# Swapping antibody side chains against the cysteine-rich CWC protein

A phenylalanine on a loop of the bacterial cysteine-rich CWC protein is the landmark of this site, an aromatic ring among aspartates and lysines. The binder facing it is an antibody Fv.

Target sequence: MIELKSTLTCPECGHKVTNTMPTDACQYFFDCPGCGALLKPLPGDCCVYCSYGTVPCPPVQEDAGCCNTKET

Starting Fv: VH: EVKLVESGGDLVKPGGSLKLSCAASGFTFRFSIMSWVRQTPDKRLEWVATIMDYSNNTYYPDSVKGRFTISRDNAKNTLYLQMSSLKSEDTAMYYCARADVETGGILDYWGQGTTVTVSS VL: DIELTQSPSSLTVTAGEKVTMSCKSSQSLYDKLDNKNYLTWYQQKPGQPPKLLIYWASTRHSGVPDRFTGSGSGRDFTLTISSVQAEDLAVYYCQNFDIRSPTFGAGTKLELK

Computed backbone of the complex, before any changes:
């Protein structure tokens, strides 16, 4: 079962937001509504939910690895 | 192979409108962040617009904010730039470019461009 | 907005010579989170679109010859071509790659004698 909700904690201001994650994508950038900072993953992570969320993005939960824009 | 093909460039009068298209293939378009960048006759490069991959978030410099709208149709793998209230300083070659998220937004592939001329 | 100042505006050299050009930023491009400088170099040959050359200040894009070296950090960056070839005739642009507000330098034109 894939968890679709994840709570992001902004590393800059501590603002928390719970979002429904896309099921077949990895979100790389996130505009923090609390402070306006543009979040990106920590080194080694491929999405903001993997870095700052309570639950990683759906593709990572499925052990499918990170999404990318490269050739399919 | 990645392919970006711009179209819709034309000669328009000041105050006019124009819609540019960029047909994309060879990559997963819906996962990509896309940008428009223009090159003016003096060869300066100027960023024009960015649209995020799965949100409606769009970003513009002050020089075009309120006049230009970037949009996408993921079902057609097509990026758009709607331009209105055109000025002579909007004369440029307009490039469609893909932003590589793994490097933090580098424009790693550019199309060949389409020319917009704004002249009375 | 971040301003990028490139110098010189043009260079004329003989094939085989070493070329150095500068890009200076009004603000630091160093990101403490990932320890990277977010500065990109593009090459634009006549009649072609810009082509990615170097990213993260010093990482060569795939297929770029090792005669191209990017260096610098913070606000001061340098592109060096160790032995200029005829095919290197181009304008070289630096860019910060803040995805929400990228800016470009005015370019350095490389010409061969």
């Amino acid at each position: 079962m894939i968890e679709l909700k994840s709570t992001l904690t902004c590393p800059e201001c501590g603002h928390k937001v719970t979002n429904t994650m896309p099921t077949d994508a990895c979100q790389y950038f996130f505009d923090c509504p609390g402070c306006g900072a543009l979040l990106k993953p920590l080194p080694g992570d491929c999405c903001v939910y993997c870095s700052y969320g309570t639950v990683p993005c759906p593709p990572v939960q499925e052990d499918a690895g990170c999404c990318n824009t490269k050739e399919t | 192979e990645v392919k970006l093909v711009e179209s819709g460039g034309d000669l328009v009068k000041p105050g006019g409108s124009l819609k540019l298209s960029c047909a994309a293939s060879g990559f997963t378009f819906r996962f990509s962040i896309m940008s428009w960048v223009r090159q003016t006759p003096d060869k300066r490069l100027e960023w024009v617009a960015t649209i995020m991959d799965y949100s409606n978030n769009t970003y513009y410099p002050d020089s075009v904010k309120g006049r230009f709208t970037i949009s996408r149709d993921n079902a057609k793998n097509t990026l758009y730039l709607q331009m209105s209230s055109l000025k002579s300083e909007d004369t440029a070659m307009y490039y469609c470019a893909r932003a590589d998220v793994e490097t933090g937004g580098i424009l790693d592939y550019w199309g060949q461009g389409t020319t917009v001329t704004v002249s009375s | 907005d971040i301003e990028l100042t490139q110098s010189p505006s043009s260079l004329t050299v003989t094939a085989g010579e070493k070329v150095t050009m500068s890009c200076k930023s009004s603000q630091s491009l160093y990101d403490k989170l990932d320890n990277k400088n977010y500065l990109t170099w593009y090459q634009q040959k006549p009649g072609q679109p810009p082509k990615l050359l170097i990213y993260w200040a010093s990482t060569r894009h795939s297929g770029v010859p090792d005669r191209f070296t990017g260096s610098g950090s913070g606000r001061d960056f340098t592109l060096t071509i160790s032995s200029v070839q005829a095919e290197d005739l181009a304008v070289y642009y630096c860019q910060n790659f803040d995805i929400r507000s990228p800016t470009f330098g005015a370019g350095t034109k490389l010409e061969l004698k």

All structures and effects here are computed rather than measured, with each effect drawn from a comparison of predicted interfaces. Numbering runs sequentially along each chain and follows no antibody scheme. Each mutant is built from, and compared with, the best design so far, called the incumbent.

At the start, that phenylalanine, target F29, lies against heavy I33, heavy M52 and light I99. Target D31 meets heavy N57, heavy Y59 and light R100. Target K40 pairs with aspartates in CDR-L1, and target K70 with aspartates in CDR-H3.

## Light R100A

Alanine at this CDR-L3 position is predicted to bind worse. The arginine forms a salt bridge with target D31, hydrogen-bonds to the backbone of target G36 and rests against target L38. A methyl group offers neither the charge nor the reach, which probably explains the loss, although the mutant cannot be placed reliably on the target.

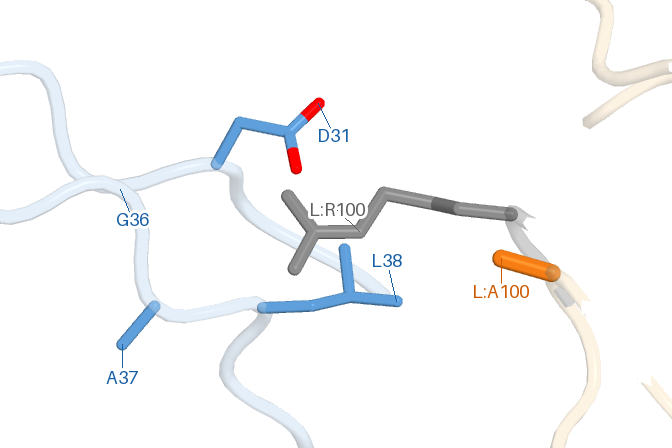
Light R100A beside target D31, G36 and L38, with the old side chain gray, the new one orange and target residues blue. These views use one predicted model apiece and draw its polar contacts as dashes; some don't hold up in repeat predictions, and the text doesn't count them.

## Light R100M

With methionine in the same place, predicted binding is far weaker, and again no trustworthy pose emerges. Methionine keeps much of arginine's length but cannot pair with target D31 or donate a hydrogen bond to target G36. A long, greasy side chain alone seems insufficient.

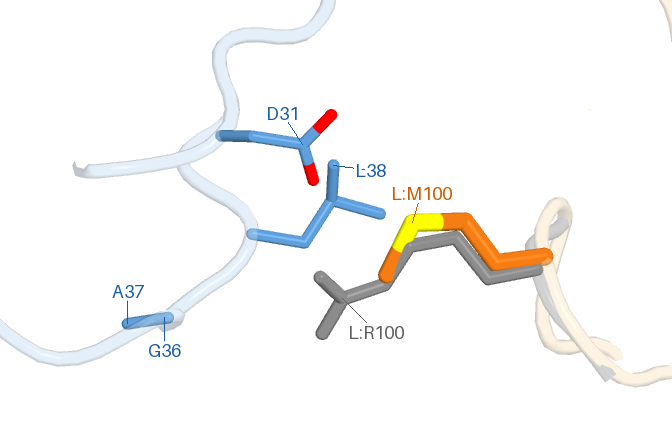
Light R100M laid onto the earlier design's pose, near target D31, G36 and L38.

## Heavy R30S and Y59W, light L33I and R100N

Together these swaps are predicted to be damaging. They remove the arginines that pair with target D24 and D31, take away the tyrosine hydroxyl offered to target D31, and reshape the CDR-L1 leucine beside target L42. Lost pairing with the acids is a plausible cause, but the new pose is uncertain and no swap can be singled out.

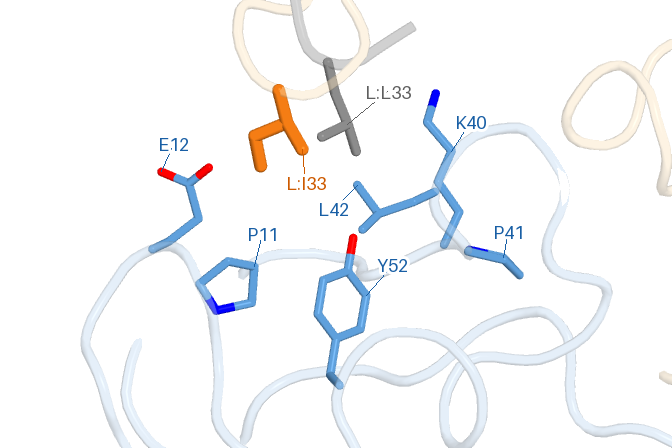
Light L33I with target K40, P41 and L42 among the surrounding residues.

## Heavy R98K and D100L, light Y38I and I99E

This mutant is expected to be a much weaker binder. In the incumbent, heavy D100 pairs with target K70 while heavy R98 holds a like charge nearby, and the swaps keep only the positive charge. The light swaps remove a hydrogen bond to target K40 and put an acid where isoleucine meets target F29. Any of these could hurt, and there is no dependable pose to decide among them.

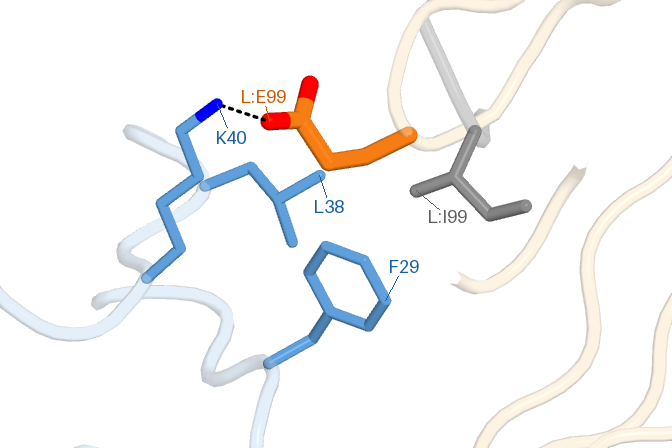
Light I99E near target F29, L38 and K40.

## Heavy F31H

Histidine at this CDR-H1 position is predicted to be advantageous, and the mutant becomes the incumbent. The phenylalanine lies against target D24, A25, C67 and N68. Histidine keeps a flat ring beside target A25 and adds a hydrogen bond to target D24, suggesting that a polar ring suits this acidic edge.

Contacts also rearrange around target D31, which gains heavy M52 as a neighbour and a hydrogen bond from heavy S55 but loses its salt bridge to light R100.

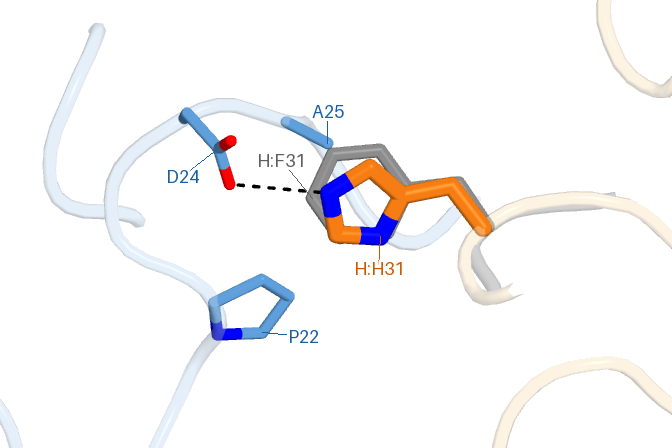
Heavy F31H near target P22, D24 and A25, with the old binder laid onto the new pose.

## Light D31E, Y55F, I99T and R100G

Predicted binding is far weaker with this set, and the mutant's position is unresolved. Light D31E lengthens an acid paired with target K40, Y55F alters a framework residue with no lasting target contact, and I99T changes one that only grazes target L38. R100G removes the side chain holding target G36 and L38. The single swaps at light 100 make that last change a suspect, though it is not isolated here.

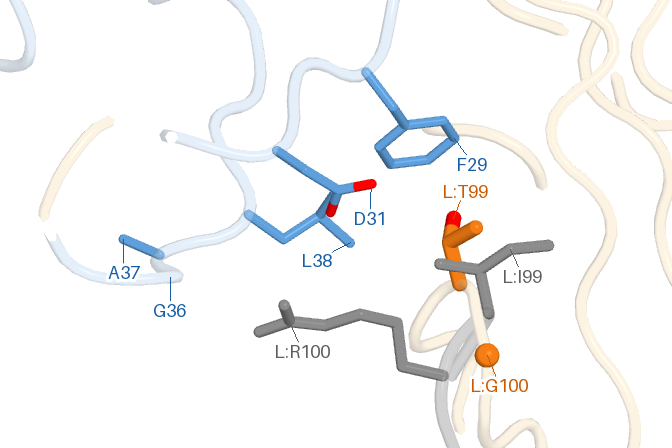
Light I99T and R100G with target F29, D31, G36 and L38.

## Heavy Y54F

Removing this CDR-H2 hydroxyl is predicted to be tolerated, with binding about level, so the incumbent keeps its tyrosine. Either ring sits against target P22 and Q27, which suggests that the ring does the work in this pose. Elsewhere, heavy E102 comes into contact with target K70 without evident benefit.

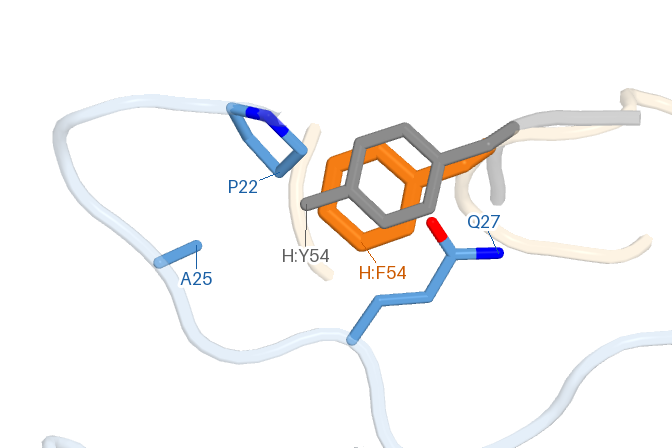
Heavy Y54F beside target P22, A25 and Q27.

## Heavy N57S, D100I and G105N, light L33P

The combination is predicted to bind worse. Serine at heavy 57 keeps the hydrogen bond to target D31 but lacks asparagine's close fit, and proline at light 33 only brushes target P43, where leucine sits snugly. Heavy 105 loses a faint touch on target F29, while heavy 100 has no stable contact before or after.

Heavy M52 and S55 also let go of target D31, and heavy V101 of target Y28. These scattered losses may outweigh the restored light R100 salt bridge and a closer fit of light I99 to target L38.

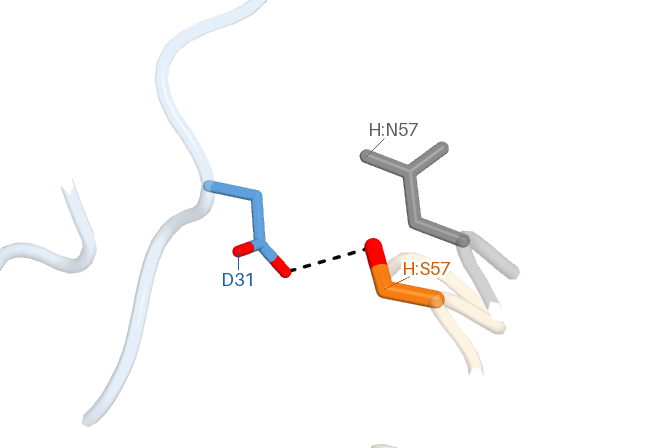
Heavy N57S next to target D31.

## Heavy M52Q and L107M

This pair is expected to make a weaker binder. In CDR-H2, methionine touches target F29 and D31, whereas glutamine stays against target F29 and hydrogen-bonds to its backbone. Heavy 107, in CDR-H3, has no regular target partner in either form.

The pose shifts, however. Heavy H31 leaves target D24 and A25 for C67, and heavy S55 loses its bond to target D31. New contacts from heavy N57 to target Q27 and heavy Y59 to target D31 apparently do not compensate.

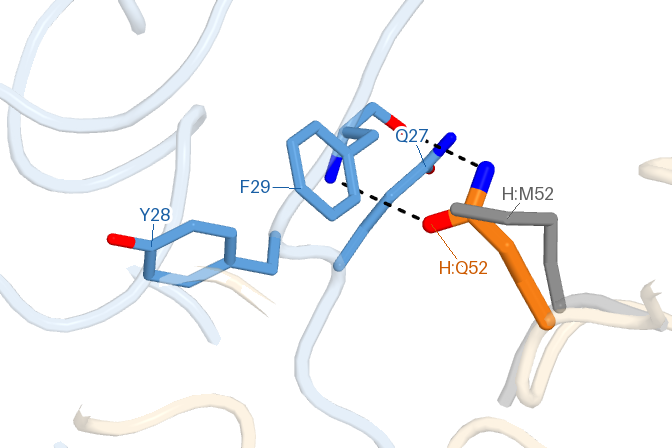
Heavy M52Q near target Q27, Y28 and F29, with the old binder laid onto the new pose.

## Heavy M52Q, D53P, S55T and I106V

Predicted binding is stronger, and all four swaps pass into the incumbent. Heavy Q52 again lies against target F29 and bonds to its backbone, but now also hydrogen-bonds to target Q27. An amide can both donate and accept, which suits this mix of polar partners.

Heavy P53 and T55 just reach target Q27, giving up a faint contact with target F29 and a hydrogen bond to target D31, respectively. Heavy Y54 leaves target P22 and settles against A25 and C26, while heavy 106 remains without a stable contact. Proline may steady CDR-H2, but the swaps share the credit, and the two M52Q mutants show how much the accompanying changes matter.

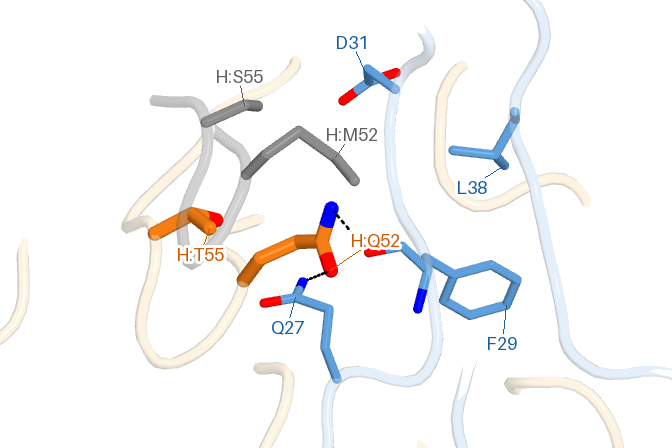
Heavy M52Q and S55T with target Q27, F29, D31 and L38.

## Heavy R30H and D100I

These two swaps are predicted to be damaging. Histidine reduces the arginine's salt bridge with target D24 to a hydrogen bond. Heavy D100, which in this incumbent touches and pairs with target K70, gives way to an isoleucine with no lasting partner. The loss of charge pairing is the likely cost, though the two effects cannot be separated.

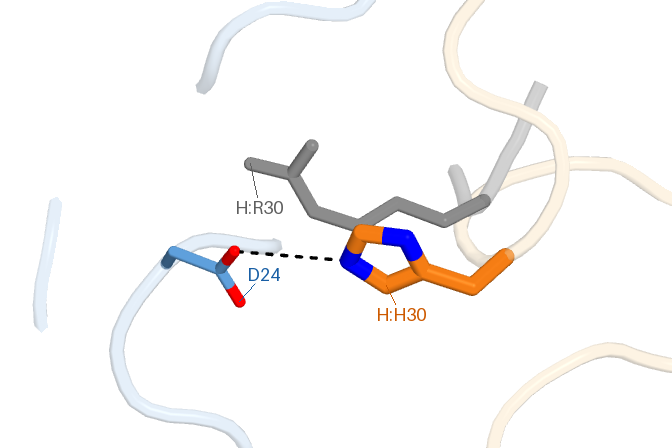
Heavy R30H facing target D24.

## Heavy A99I, light Y38G

This mutant is predicted to bind better and takes over as the incumbent. Glycine in CDR-L1 gives up the tyrosine's hydrogen bond to target K40, and heavy 99 in CDR-H3 engages the target neither before nor after. Elsewhere, heavy T28 gains a backbone-to-backbone hydrogen bond with target T69, while heavy D100 stops pressing against target K70. The local contacts do not explain the gain, which may come indirectly from how the loops sit.

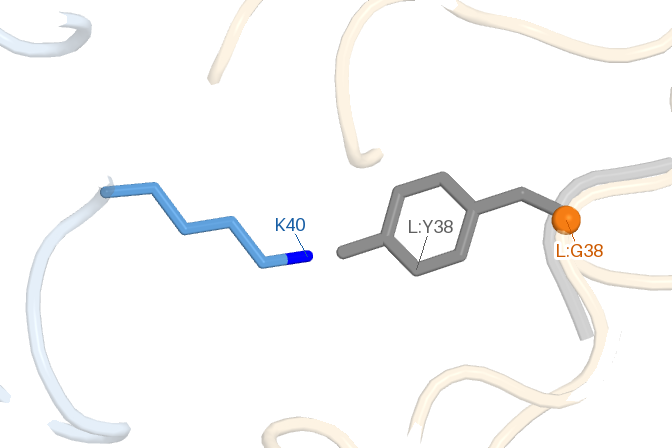
Light Y38G beside target K40.

## Heavy Y59D and V101G

A much weaker binder is expected from these swaps. Heavy Y59 touches and hydrogen-bonds to target D31, whereas aspartate loses that hold and may be repelled by the like charge. Glycine in CDR-H3 only skims target Y28 and F29, where valine gives Y28 a hydrophobic surface to lean on.

Heavy Q52 also trades its bonds to target Q27 and F29 for one to D31, and the heavy T28 backbone bond disappears. Renewed contacts from heavy H31 to target D24 and A25 seem too little to offset this.

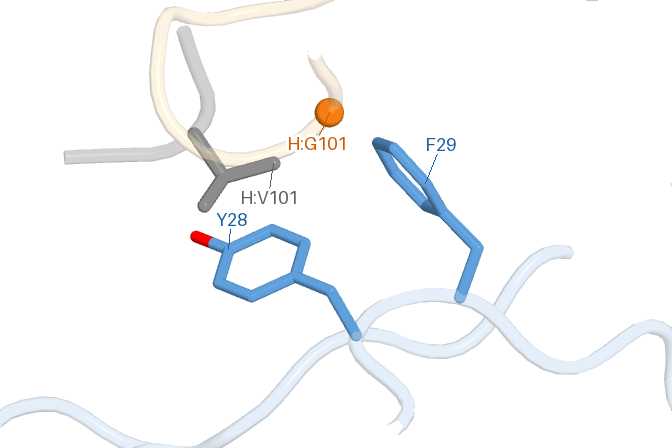
Heavy V101G near target Y28 and F29.

## Heavy T55I, Y59W and V101F, light I99Y

The mutant is predicted to bind far worse. Each swap adds bulk: heavy 55 near target Q27, heavy 59 at target D31, heavy 101 at target Y28, and light 99 at target F29 and L38. Crowding is a reasonable guess, but the modelled complex is too uncertain to show it.

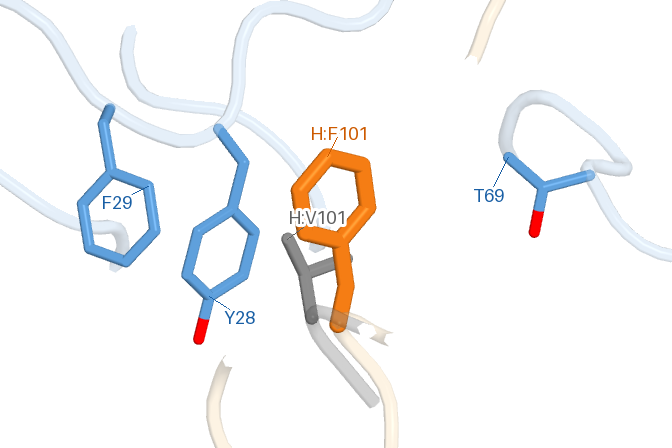
Heavy V101F laid onto the earlier design's pose, with target Y28, F29 and T69.

## Heavy F27A and N57R

Predicted binding is essentially unchanged, so neither swap is kept. Arginine turns the hydrogen bond from heavy 57 to target D31 into a salt bridge. In CDR-H1, phenylalanine lightly brushes target T69, K70 and E71, and alanine brushes only E71. Heavy E102 gains contact with target K70, but heavy T28 loses its backbone bond to target T69, so gains and losses may cancel.

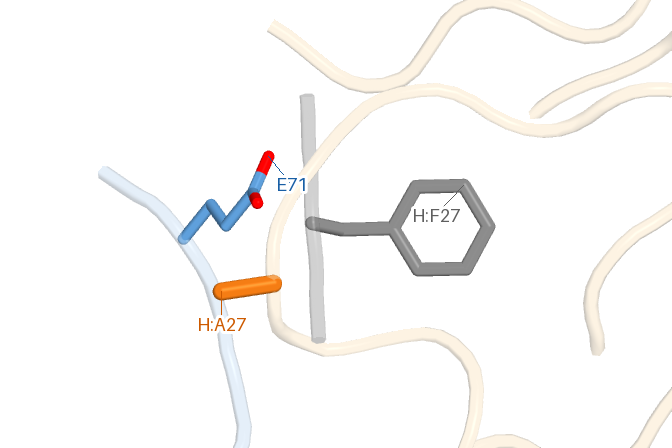
Heavy F27A near target E71, with the old binder laid onto the new pose.

## Light D31W

Tryptophan at this CDR-L1 position is predicted to be damaging. Its ring lies against target K40, but the aspartate's salt bridge is gone, and light L33 loses its own contact with that lysine. Target K40 appears to prefer an opposite charge here to a larger surface.

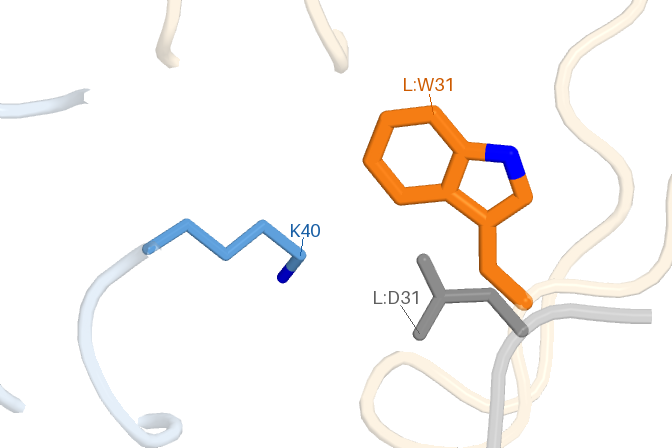
Light D31W next to target K40.

## The resulting design

The best design overall carries heavy F31H, M52Q, D53P, S55T, A99I and I106V, together with light Y38G. It is predicted to bind far better than the starting Fv, and its interface is modelled with confidence.

Final Fv: VH: EVKLVESGGDLVKPGGSLKLSCAASGFTFRHSIMSWVRQTPDKRLEWVATIQPYTNNTYYPDSVKGRFTISRDNAKNTLYLQMSSLKSEDTAMYYCARIDVETGGVLDYWGQGTTVTVSS VL: DIELTQSPSSLTVTAGEKVTMSCKSSQSLYDKLDNKNGLTWYQQKPGQPPKLLIYWASTRHSGVPDRFTGSGSGRDFTLTISSVQAEDLAVYYCQNFDIRSPTFGAGTKLELK

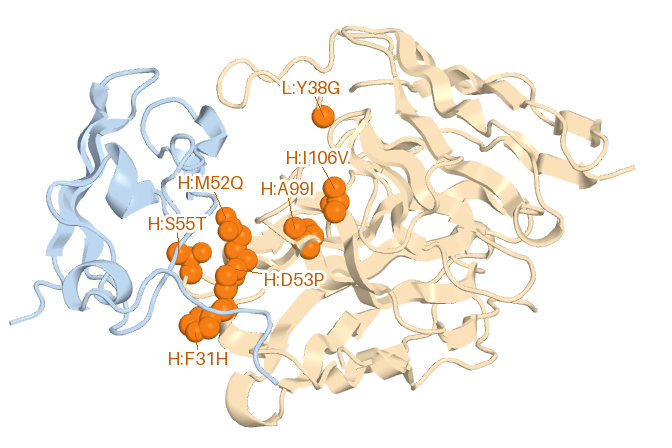
The whole final complex, with the target pale blue, the binder pale orange and side chains that differ from the start as orange spheres.

## What this target wants from a binder

The predictions favor a hydrophobic centre with polar and charged partners around it. Heavy I33, light F97 and light I99 surround target F29, and the modest side chain of heavy V101 meets target Y28. Nearby, they favor a polar ring at heavy 31, an aromatic ring at heavy 54 with or without a hydroxyl, and an amide at heavy 52 when its companion swaps are present.

For the target's acids, the favored partners are arginines and hydrogen-bond donors: heavy R30 for target D24, and heavy N57, heavy Y59 and light R100 for target D31. Light R100 also holds target G36 and L38. The target's lysines call for acids, with light D31 and D34 at target K40 and a CDR-H3 carboxylate, finally heavy E102, at target K70.

Single swaps argue most directly against losing light R100 or light D31. Combined swaps suggest also avoiding an acid facing target D31 or F29, glycine at heavy 101, and several bulkier side chains at once around the centre.